The target is an inclusion body protein from the bacterium Photorhabdus, and the chain used here may be just one domain of it. Its binding site is a stretch of beta strands and neighbouring loops, where hydrophobic patches lie among polar side chains.

Target sequence: MNETVDVLICVDVDGIVNNYNKLGADPGNPTTVDNKYFHYITNNENAYIPKDNATGELIAKIDVGDTIRWRVISLTQQLIHSVNLYKKTKENSYKAITPIKYIQEVTRVNYPEQDDNQLPGTPFKYGVESVTQSYIESEGKKSGREKLTFIISIHYNLELIGYISHSSFVHVL

The starting design, a 77-residue minibinder: MRRLGPWYIAEESFERLVEQLLELAGVDPDDEELRRFVRNSLVDIAEASGGRLSFEQILKLVRRDLAKFVREYRRRR

This is the structural model for those sequences.
Amino acid sequence: MNETVDVLICVDVDGIVNNYNKLGADPGNPTTVDNKYFHYITNNENAYIPKDNATGELIAKIDVGDTIRWRVISLTQQLIHSVNLYKKTKENSYKAITPIKYIQEVTRVNYPEQDDNQLPGTPFKYGVESVTQSYIESEGKKSGREKLTFIISIHYNLELIGYISHSSFVHVL
Amino acid sequence: MRRLGPWYIAEESFERLVEQLLELAGVDPDDEELRRFVRNSLVDIAEASGGRLSFEQILKLVRRDLAKFVREYRRRR
């Protein structure tokens, strides 16, 4: 049975901007950033190997035929800084997974409406909004291990301030 | 792994996320009362969403509630 594993790479953009003077100017020369600025959230509890997550590195565990999708998000919900996956990753062999696809699509999502008079513990009221989602997708092809190096652009008030890189592993069973 | 509604996060990452949320709010990330508030807020909001909120929206609500809590917390001190 084929499953879809979603991985959110949560980026502490404020920490990065405050601790790195200059970020890579183009996607071919991104700045490698300390793993402590990244957190991984997944919809599948079997996608982690806990010892590696203690270093900030993610190992996603999938079966052959499973789909895996990666997205980036920021801790500040892109209020002043935004993060975006670049359409290509750094070199990889594609021995264990299929070549990555970069996908952009508009989806409708629930949005919690604010009500200053809402008592704690009451159900949310929901609106609906359309959002553009960008992600990288691949599929488990053969048992083995694959390293992917994501390139992430960072913007401040819509101005590109640079590129960073972060590596993740996929372990196909 | 820690469960946050439909999502999972490693325990070490969860604790670091809590610290970073407190740092963003301009408070001491080692304050245990504030850490407990953020931990409980993340768990409770994620569960109350019933899977209908994105993780980004959960973070936004946690940050909103933390800001309110910090204002009250500072008034007591």

All the structures and binding effects below were computed, and confirming them would take experiments.

In the starting model, a binder strand paired with the target's backbone at Thr42. The binder's first helix lay over target His39 and Leu75, while its third helix and the preceding loop stretched from target Ile41 to Pro112, Phe124 and Tyr126. Each mutant carried two binder edits and was compared with the running best, initially this design.

With the first mutant, p.Ala10Ser + p.Arg52Glu, predicted binding stayed put. Binder Ala10 had only grazed target Asn53, whereas serine rested against Ile49. Glu52 kept the arginine's contact with target Tyr126 and added a hydrogen bond to Asn110. New contacts did not amount to a gain, and neither edit was kept.

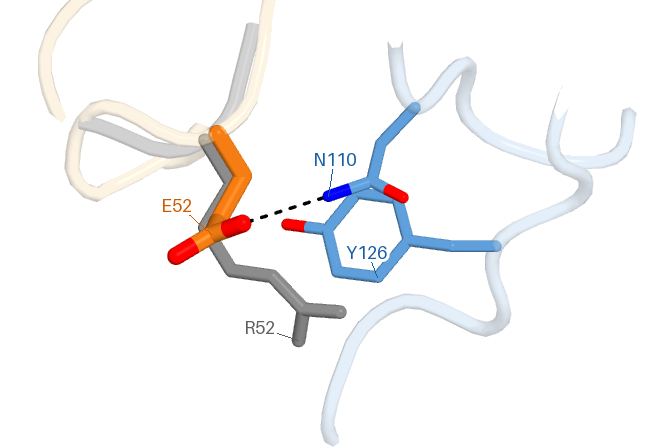
The p.Arg52Glu edit beside target Asn110 and Tyr126, with the old side chain in gray, the new one in orange and target residues in blue. Throughout, dashed lines are the polar contacts of just the one model drawn; the text counts only contacts that most of the models share.

Predicted affinity for the p.Tyr8Gly + p.Leu53Trp mutant fell sharply, and no reliable complex emerged. Binder Tyr8 had made the backbone pairing with target Thr42 and lain along Asn43, Asn44 and Glu45. Leu53 had nestled against target Pro112, Phe124 and Tyr126. Glycine may have loosened the strand, or tryptophan may have overfilled the leucine's space.

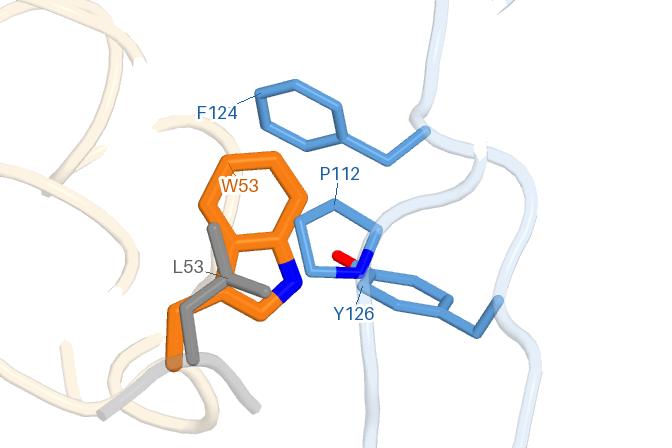
The p.Leu53Trp edit laid onto the earlier design's pose, with target Pro112, Phe124 and Tyr126.

For this binder, p.Arg52Phe + p.Glu56Trp hindered modelled binding. Phe52 touched target Asn110 but gave up Tyr126. Trp56 still leaned on target Ile73 and Gln77, without the backbone hydrogen bond Glu56 had made to Gln77. Aromatic bulk was apparently a poor substitute at one or both of these partly polar spots.

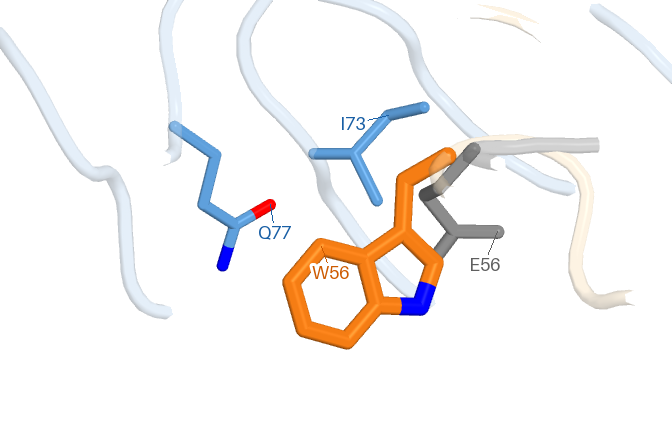
The p.Glu56Trp edit with target Ile73 and Gln77.

What happened with p.Arg52Glu + p.Leu61Glu was that computed binding held about level. Glu52 again hydrogen-bonded to target Asn110 and touched Tyr126. On the third helix, Leu61 had covered target Pro112 and Phe124, but glutamate reached only the proline. Its methylene groups may have supplied enough of the leucine's packing.

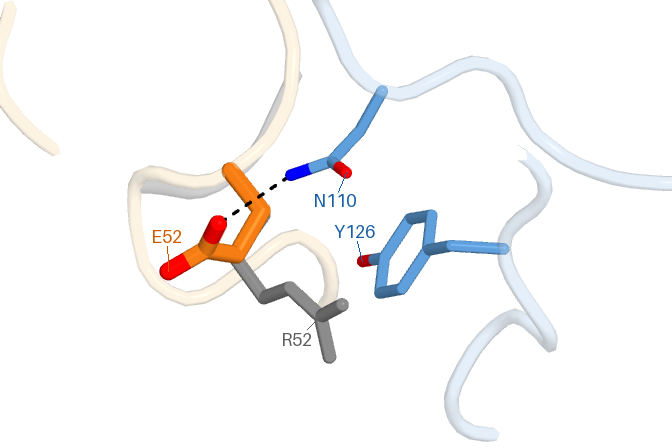
The p.Arg52Glu edit with target Asn110 and Tyr126.

Predicted affinity for the p.Ile9Tyr + p.Lys60Arg mutant dropped steeply, leaving no trustworthy pose. Binder Ile9 had sat on target Ile41, and Lys60 had touched Gln77 and hydrogen-bonded to Tyr111. Isoleucine is branched and well suited to strands, so a long phenol ring in its place seems more suspect than the conservative arginine, though the pair cannot prove that.

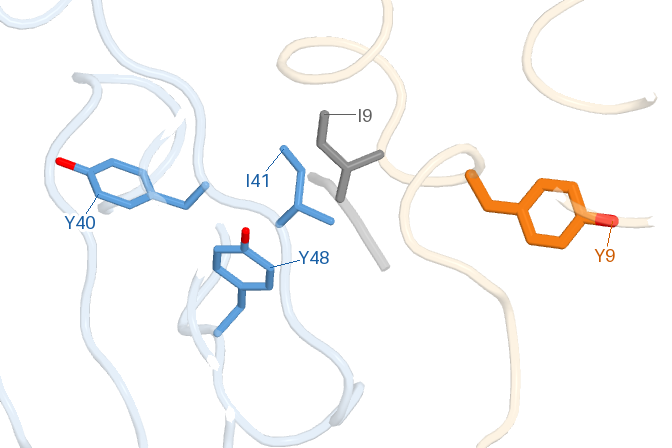
The p.Ile9Tyr edit laid onto the earlier design's pose, with target Tyr40, Ile41 and Tyr48.

The p.Glu56Lys + p.Leu61Ala mutant was expected to hinder binding. Lys56 still touched target Gln77 but lost both the hydrogen bond and the contact with Ile73. Ala61 no longer reached Pro112 or Phe124 of the target. Either the charge reversal or the shortened side chain could explain the decline.

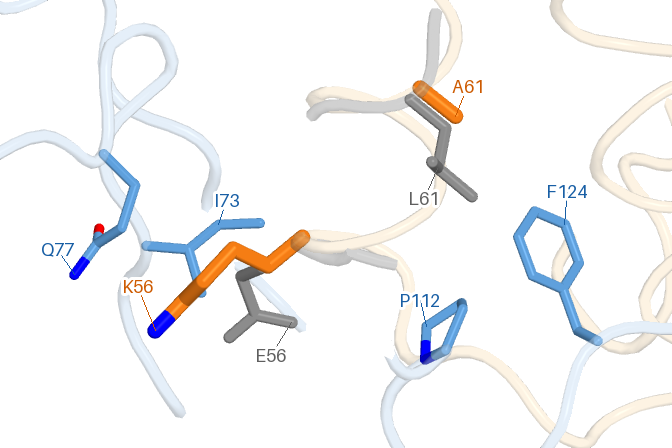
The p.Glu56Lys + p.Leu61Ala edits with target Ile73, Gln77, Pro112 and Phe124.

With p.Arg16His + p.Leu17His, predicted binding went far down, and the binder could not be placed with confidence. Both original residues lay against target His39, and Leu17 also met Leu75. Putting a polar ring where one leucine packed against another is a plausible cause, although position 16 may have contributed.

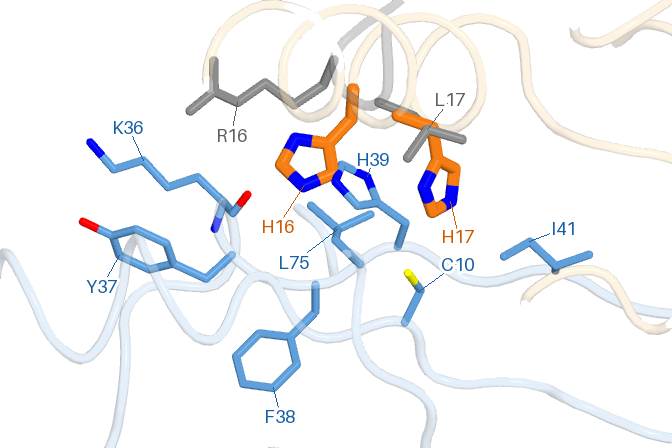
The p.Arg16His + p.Leu17His edits laid onto the earlier design's pose, near target His39, Ile41 and Leu75.

Computed affinity for the p.Ile9Tyr + p.Glu56Met mutant was also much lower, again without a dependable pose. The edits replaced the isoleucine resting on target Ile41 and the glutamate beside Ile73 and Gln77. Tyr9 had now shown this outcome with two different partners, which strengthens the suspicion that it did not fit, without clearing Met56.

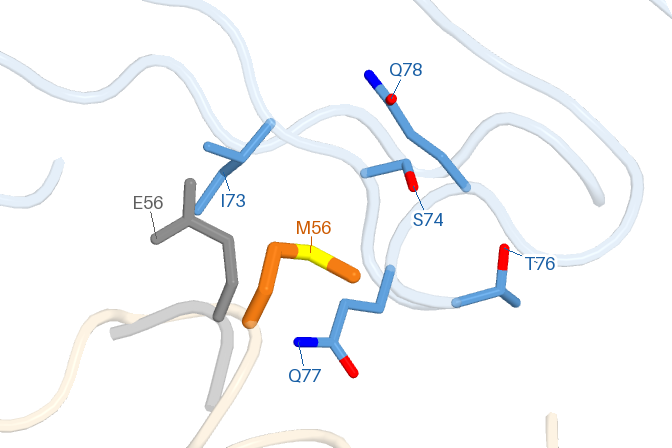
The p.Glu56Met edit laid onto the earlier design's pose, near target Ile73, Thr76 and Gln77.

For this binder, p.Ala48Ser + p.Gln57Arg was roughly neutral for predicted binding. Serine in the second helix, like alanine, only brushed target Phe124 and Tyr126. Arg57 exchanged glutamine's hydrogen bond to the target's Asn110 backbone for packing on Tyr111 and a salt bridge with Glu129, apparently an even trade.

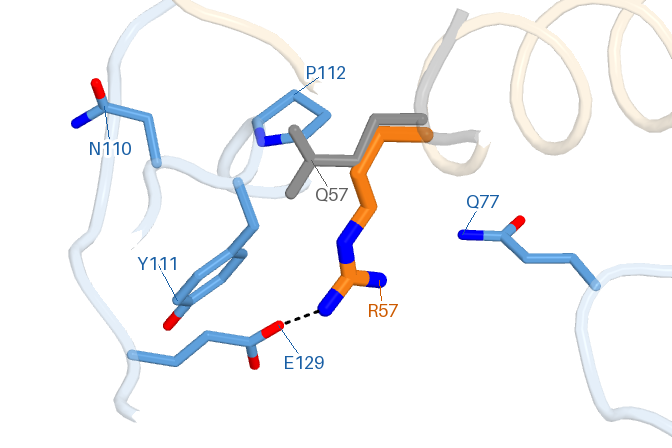
The p.Gln57Arg edit with target Asn110, Tyr111 and Glu129.

What p.Glu12Ile + p.Arg16Thr did to modelled binding was very little. Binder Glu12 had no lasting contact, and isoleucine merely skimmed target Ala54 and Gly56. Thr16 still touched target His39, so that contact did not require arginine's length. Binder Met1 and Ala10 picked up contacts around target Leu58, to no evident benefit.

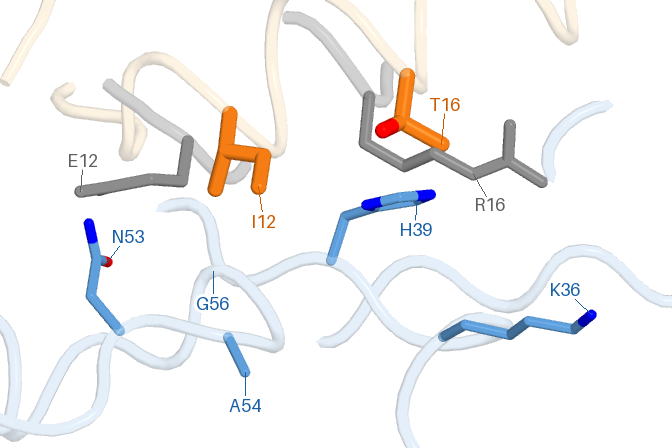
The p.Arg16Thr + p.Glu12Ile edits near target His39, Ala54 and Gly56.

Predicted affinity for the p.Trp7Phe + p.Gln20His mutant stayed about the same. On the binder's strand, Phe7 held on to target Ile41 but let go of Thr42. His20 reproduced glutamine's hydrogen bonds to target Asp12 and His39 and still touched Leu75, a close chemical stand-in. Binder Ser13 gained a backbone hydrogen bond to His39 as Arg16 lost touch with it.

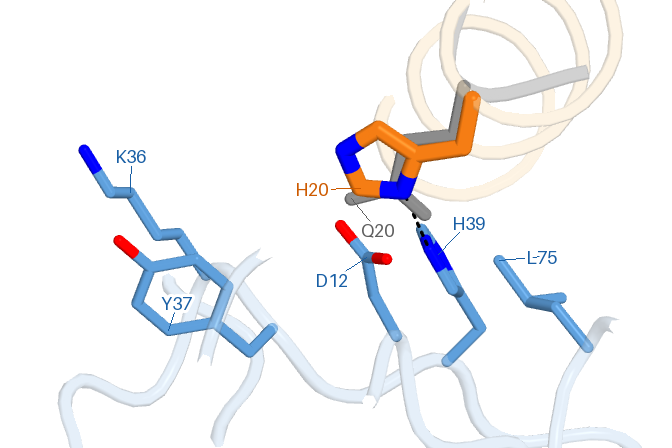
The p.Gln20His edit with target Asp12, His39 and Leu75.

The p.Gln20Phe + p.Ala48Gln mutant helped predicted binding and became the running best. Phe20 gave up the hydrogen bonds to target Asp12 and His39 and settled on Leu75 and Thr76. Its neighbours adjusted: binder Arg16 formed a salt bridge with Asp12, Ser13 packed against His39, and Leu24 left target Asp14 and Leu75 while gaining Gln77. The ring may have covered the hydrophobic patch better while other residues served the polar groups. Gln48 only grazed target Phe124, but its share of the gain cannot be separated out.

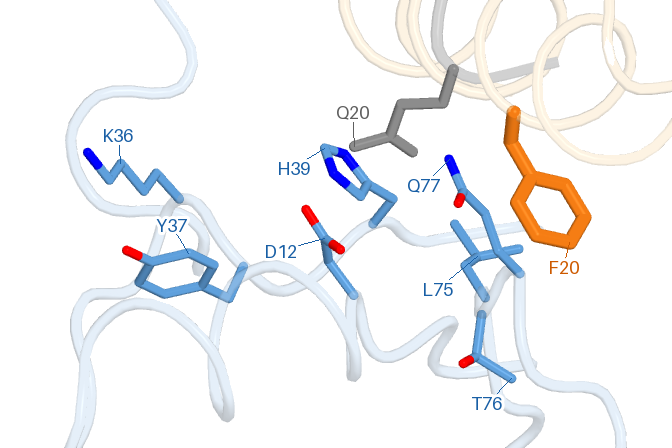
The p.Gln20Phe edit with target Asp12, His39, Leu75 and Thr76.

On this new background, p.Trp7Phe + p.Lys60Glu raised computed binding, and both edits joined the running best. Trp7 had been touching target Leu8, Ile41, Thr42 and Asn43, whereas Phe7 kept only Ile41, and binder Tyr8 lost some packing on Thr42. Position 60 had no persistent contact as either lysine or glutamate. The contacts do not explain this gain. Since Phe7 had earlier been part of a neutral pair, the background or the charge change may have mattered.

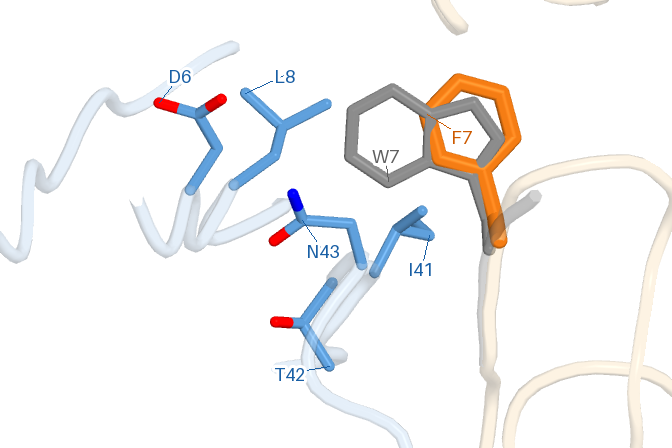
The p.Trp7Phe edit with target Leu8, Ile41, Thr42 and Asn43.

Predicted affinity for the p.Leu42Phe + p.Phe69Tyr mutant was essentially unchanged. These positions, in the binder's second and third helices, made no steady contact with the target before or after. Binder Arg52 gained a hydrogen bond to target Asn110, but the running best stood.

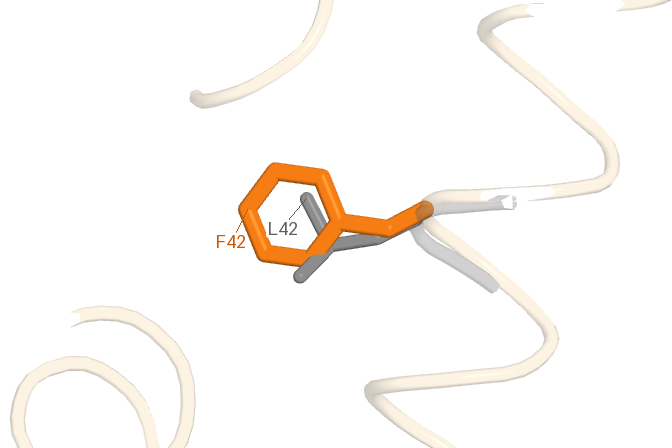
The p.Leu42Phe edit, with no target residue close enough to be drawn.

For this binder, p.Arg16Tyr + p.Leu42Phe was about neutral in the predictions. Tyr16 replaced the salt bridge to target Asp12 with a hydrogen bond and packed against Asp12, His39 and Leu75, perhaps making up in surface what it lost in charge. Phe42 again stayed clear of the target. Binder Gln48 lost a hydrogen bond it had been making to the target's Thr122 backbone.

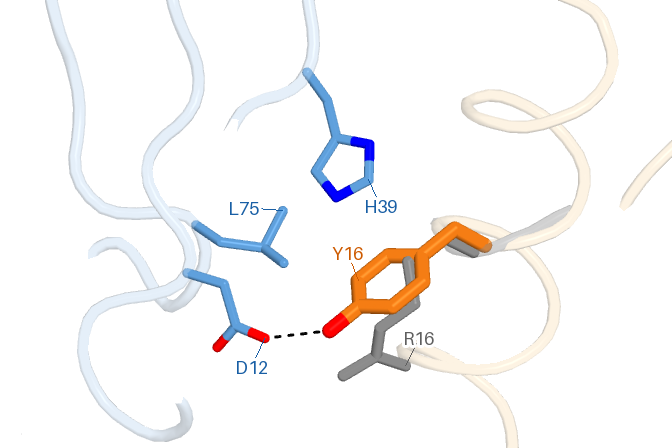
The p.Arg16Tyr edit with target Asp12, His39 and Leu75.

With p.Tyr8Phe + p.Ser13Glu, predicted binding plunged, and no convincing pose remained. Binder Tyr8 had paired with target Thr42 and lain along Asn43 to Glu45, while Ser13 had hydrogen-bonded to His39. Phenylalanine removes only a hydroxyl and can still pair through its backbone. The likelier trouble was a long, charged glutamate where a small serine had fitted, though neither edit was tested alone.

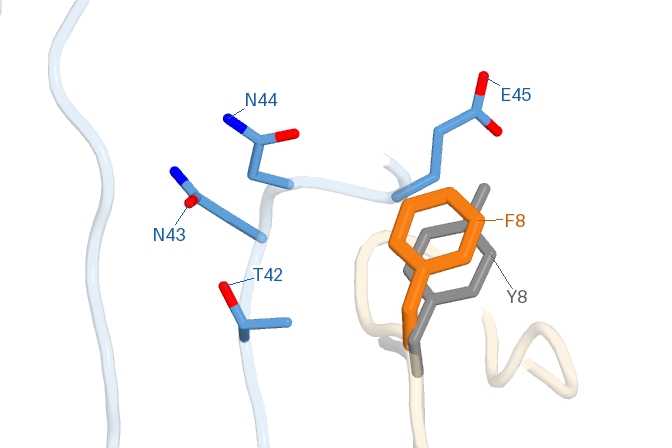
The p.Tyr8Phe edit laid onto the earlier design's pose, with target Thr42, Asn43, Asn44 and Glu45.

Predicted affinity for the p.Leu24Phe + p.Ile45Asp mutant hardly moved. In the first helix, Phe24 touched target Leu79 instead of Thr76. In the second, Asp45 met target Phe124 just as isoleucine had. Tolerance of such different chemistry suggests that these positions lay at the forgiving rim of the interface.

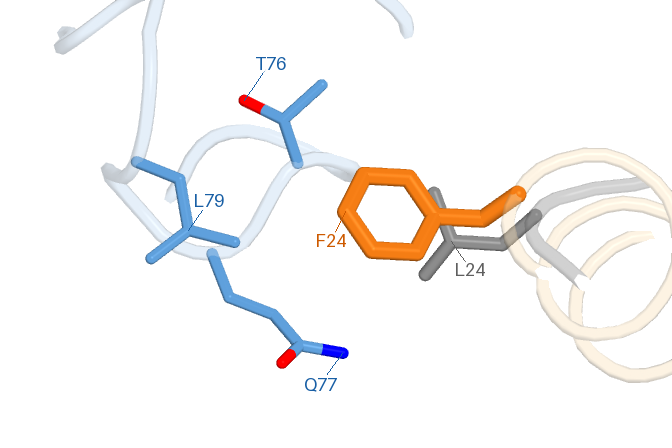
The p.Leu24Phe edit with target Thr76, Gln77 and Leu79.

The best design overall therefore carried p.Trp7Phe + p.Gln20Phe + p.Ala48Gln + p.Lys60Glu. It was predicted to bind far better than the start, with a confidently modelled interface.

Final sequence: MRRLGPFYIAEESFERLVEFLLELAGVDPDDEELRRFVRNSLVDIAEQSGGRLSFEQILELVRRDLAKFVREYRRRR

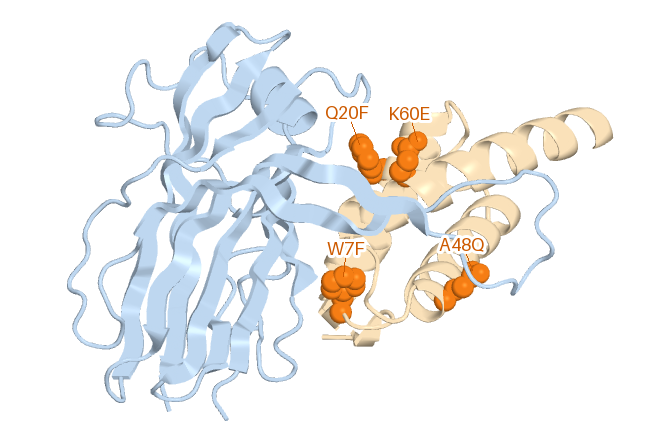
The whole final complex, with the target in pale blue, the binder in pale orange and the side chains that differ from the start as orange spheres.

The predictions favor a binder that pairs a strand with target Thr42 and covers Ile41 with hydrophobic side chains, here Phe7, Ile9 and Phe55, with Tyr8 along the adjoining loop. On the first helix, they favor Leu17 and Phe20 over target Leu75 and a small hydrogen-bonding residue at 13 facing His39. Position 16 accepted arginine, threonine or tyrosine. The target's Pro112 and Phe124 patch appears to want leucine-sized side chains at binder positions 53 and 61.

Polar contacts completed the final model: binder Glu56 formed a salt bridge with target Arg71, Gln48 and Gln57 reached the target's backbone, and Arg64 and Lys68 met Gln114 and Asp116. Glu60 came with a predicted gain despite making no steady contact.

Because the edits came in pairs, the warnings are tentative. The predictions argue against tyrosine at 9, glycine at 8, glutamate at 13, histidine at 17, tryptophan at 53, alanine at 61 and replacing Glu56. Extra contacts at the rim seldom paid, so the models favor a close fit on the hydrophobic patches, with polar partners kept nearby.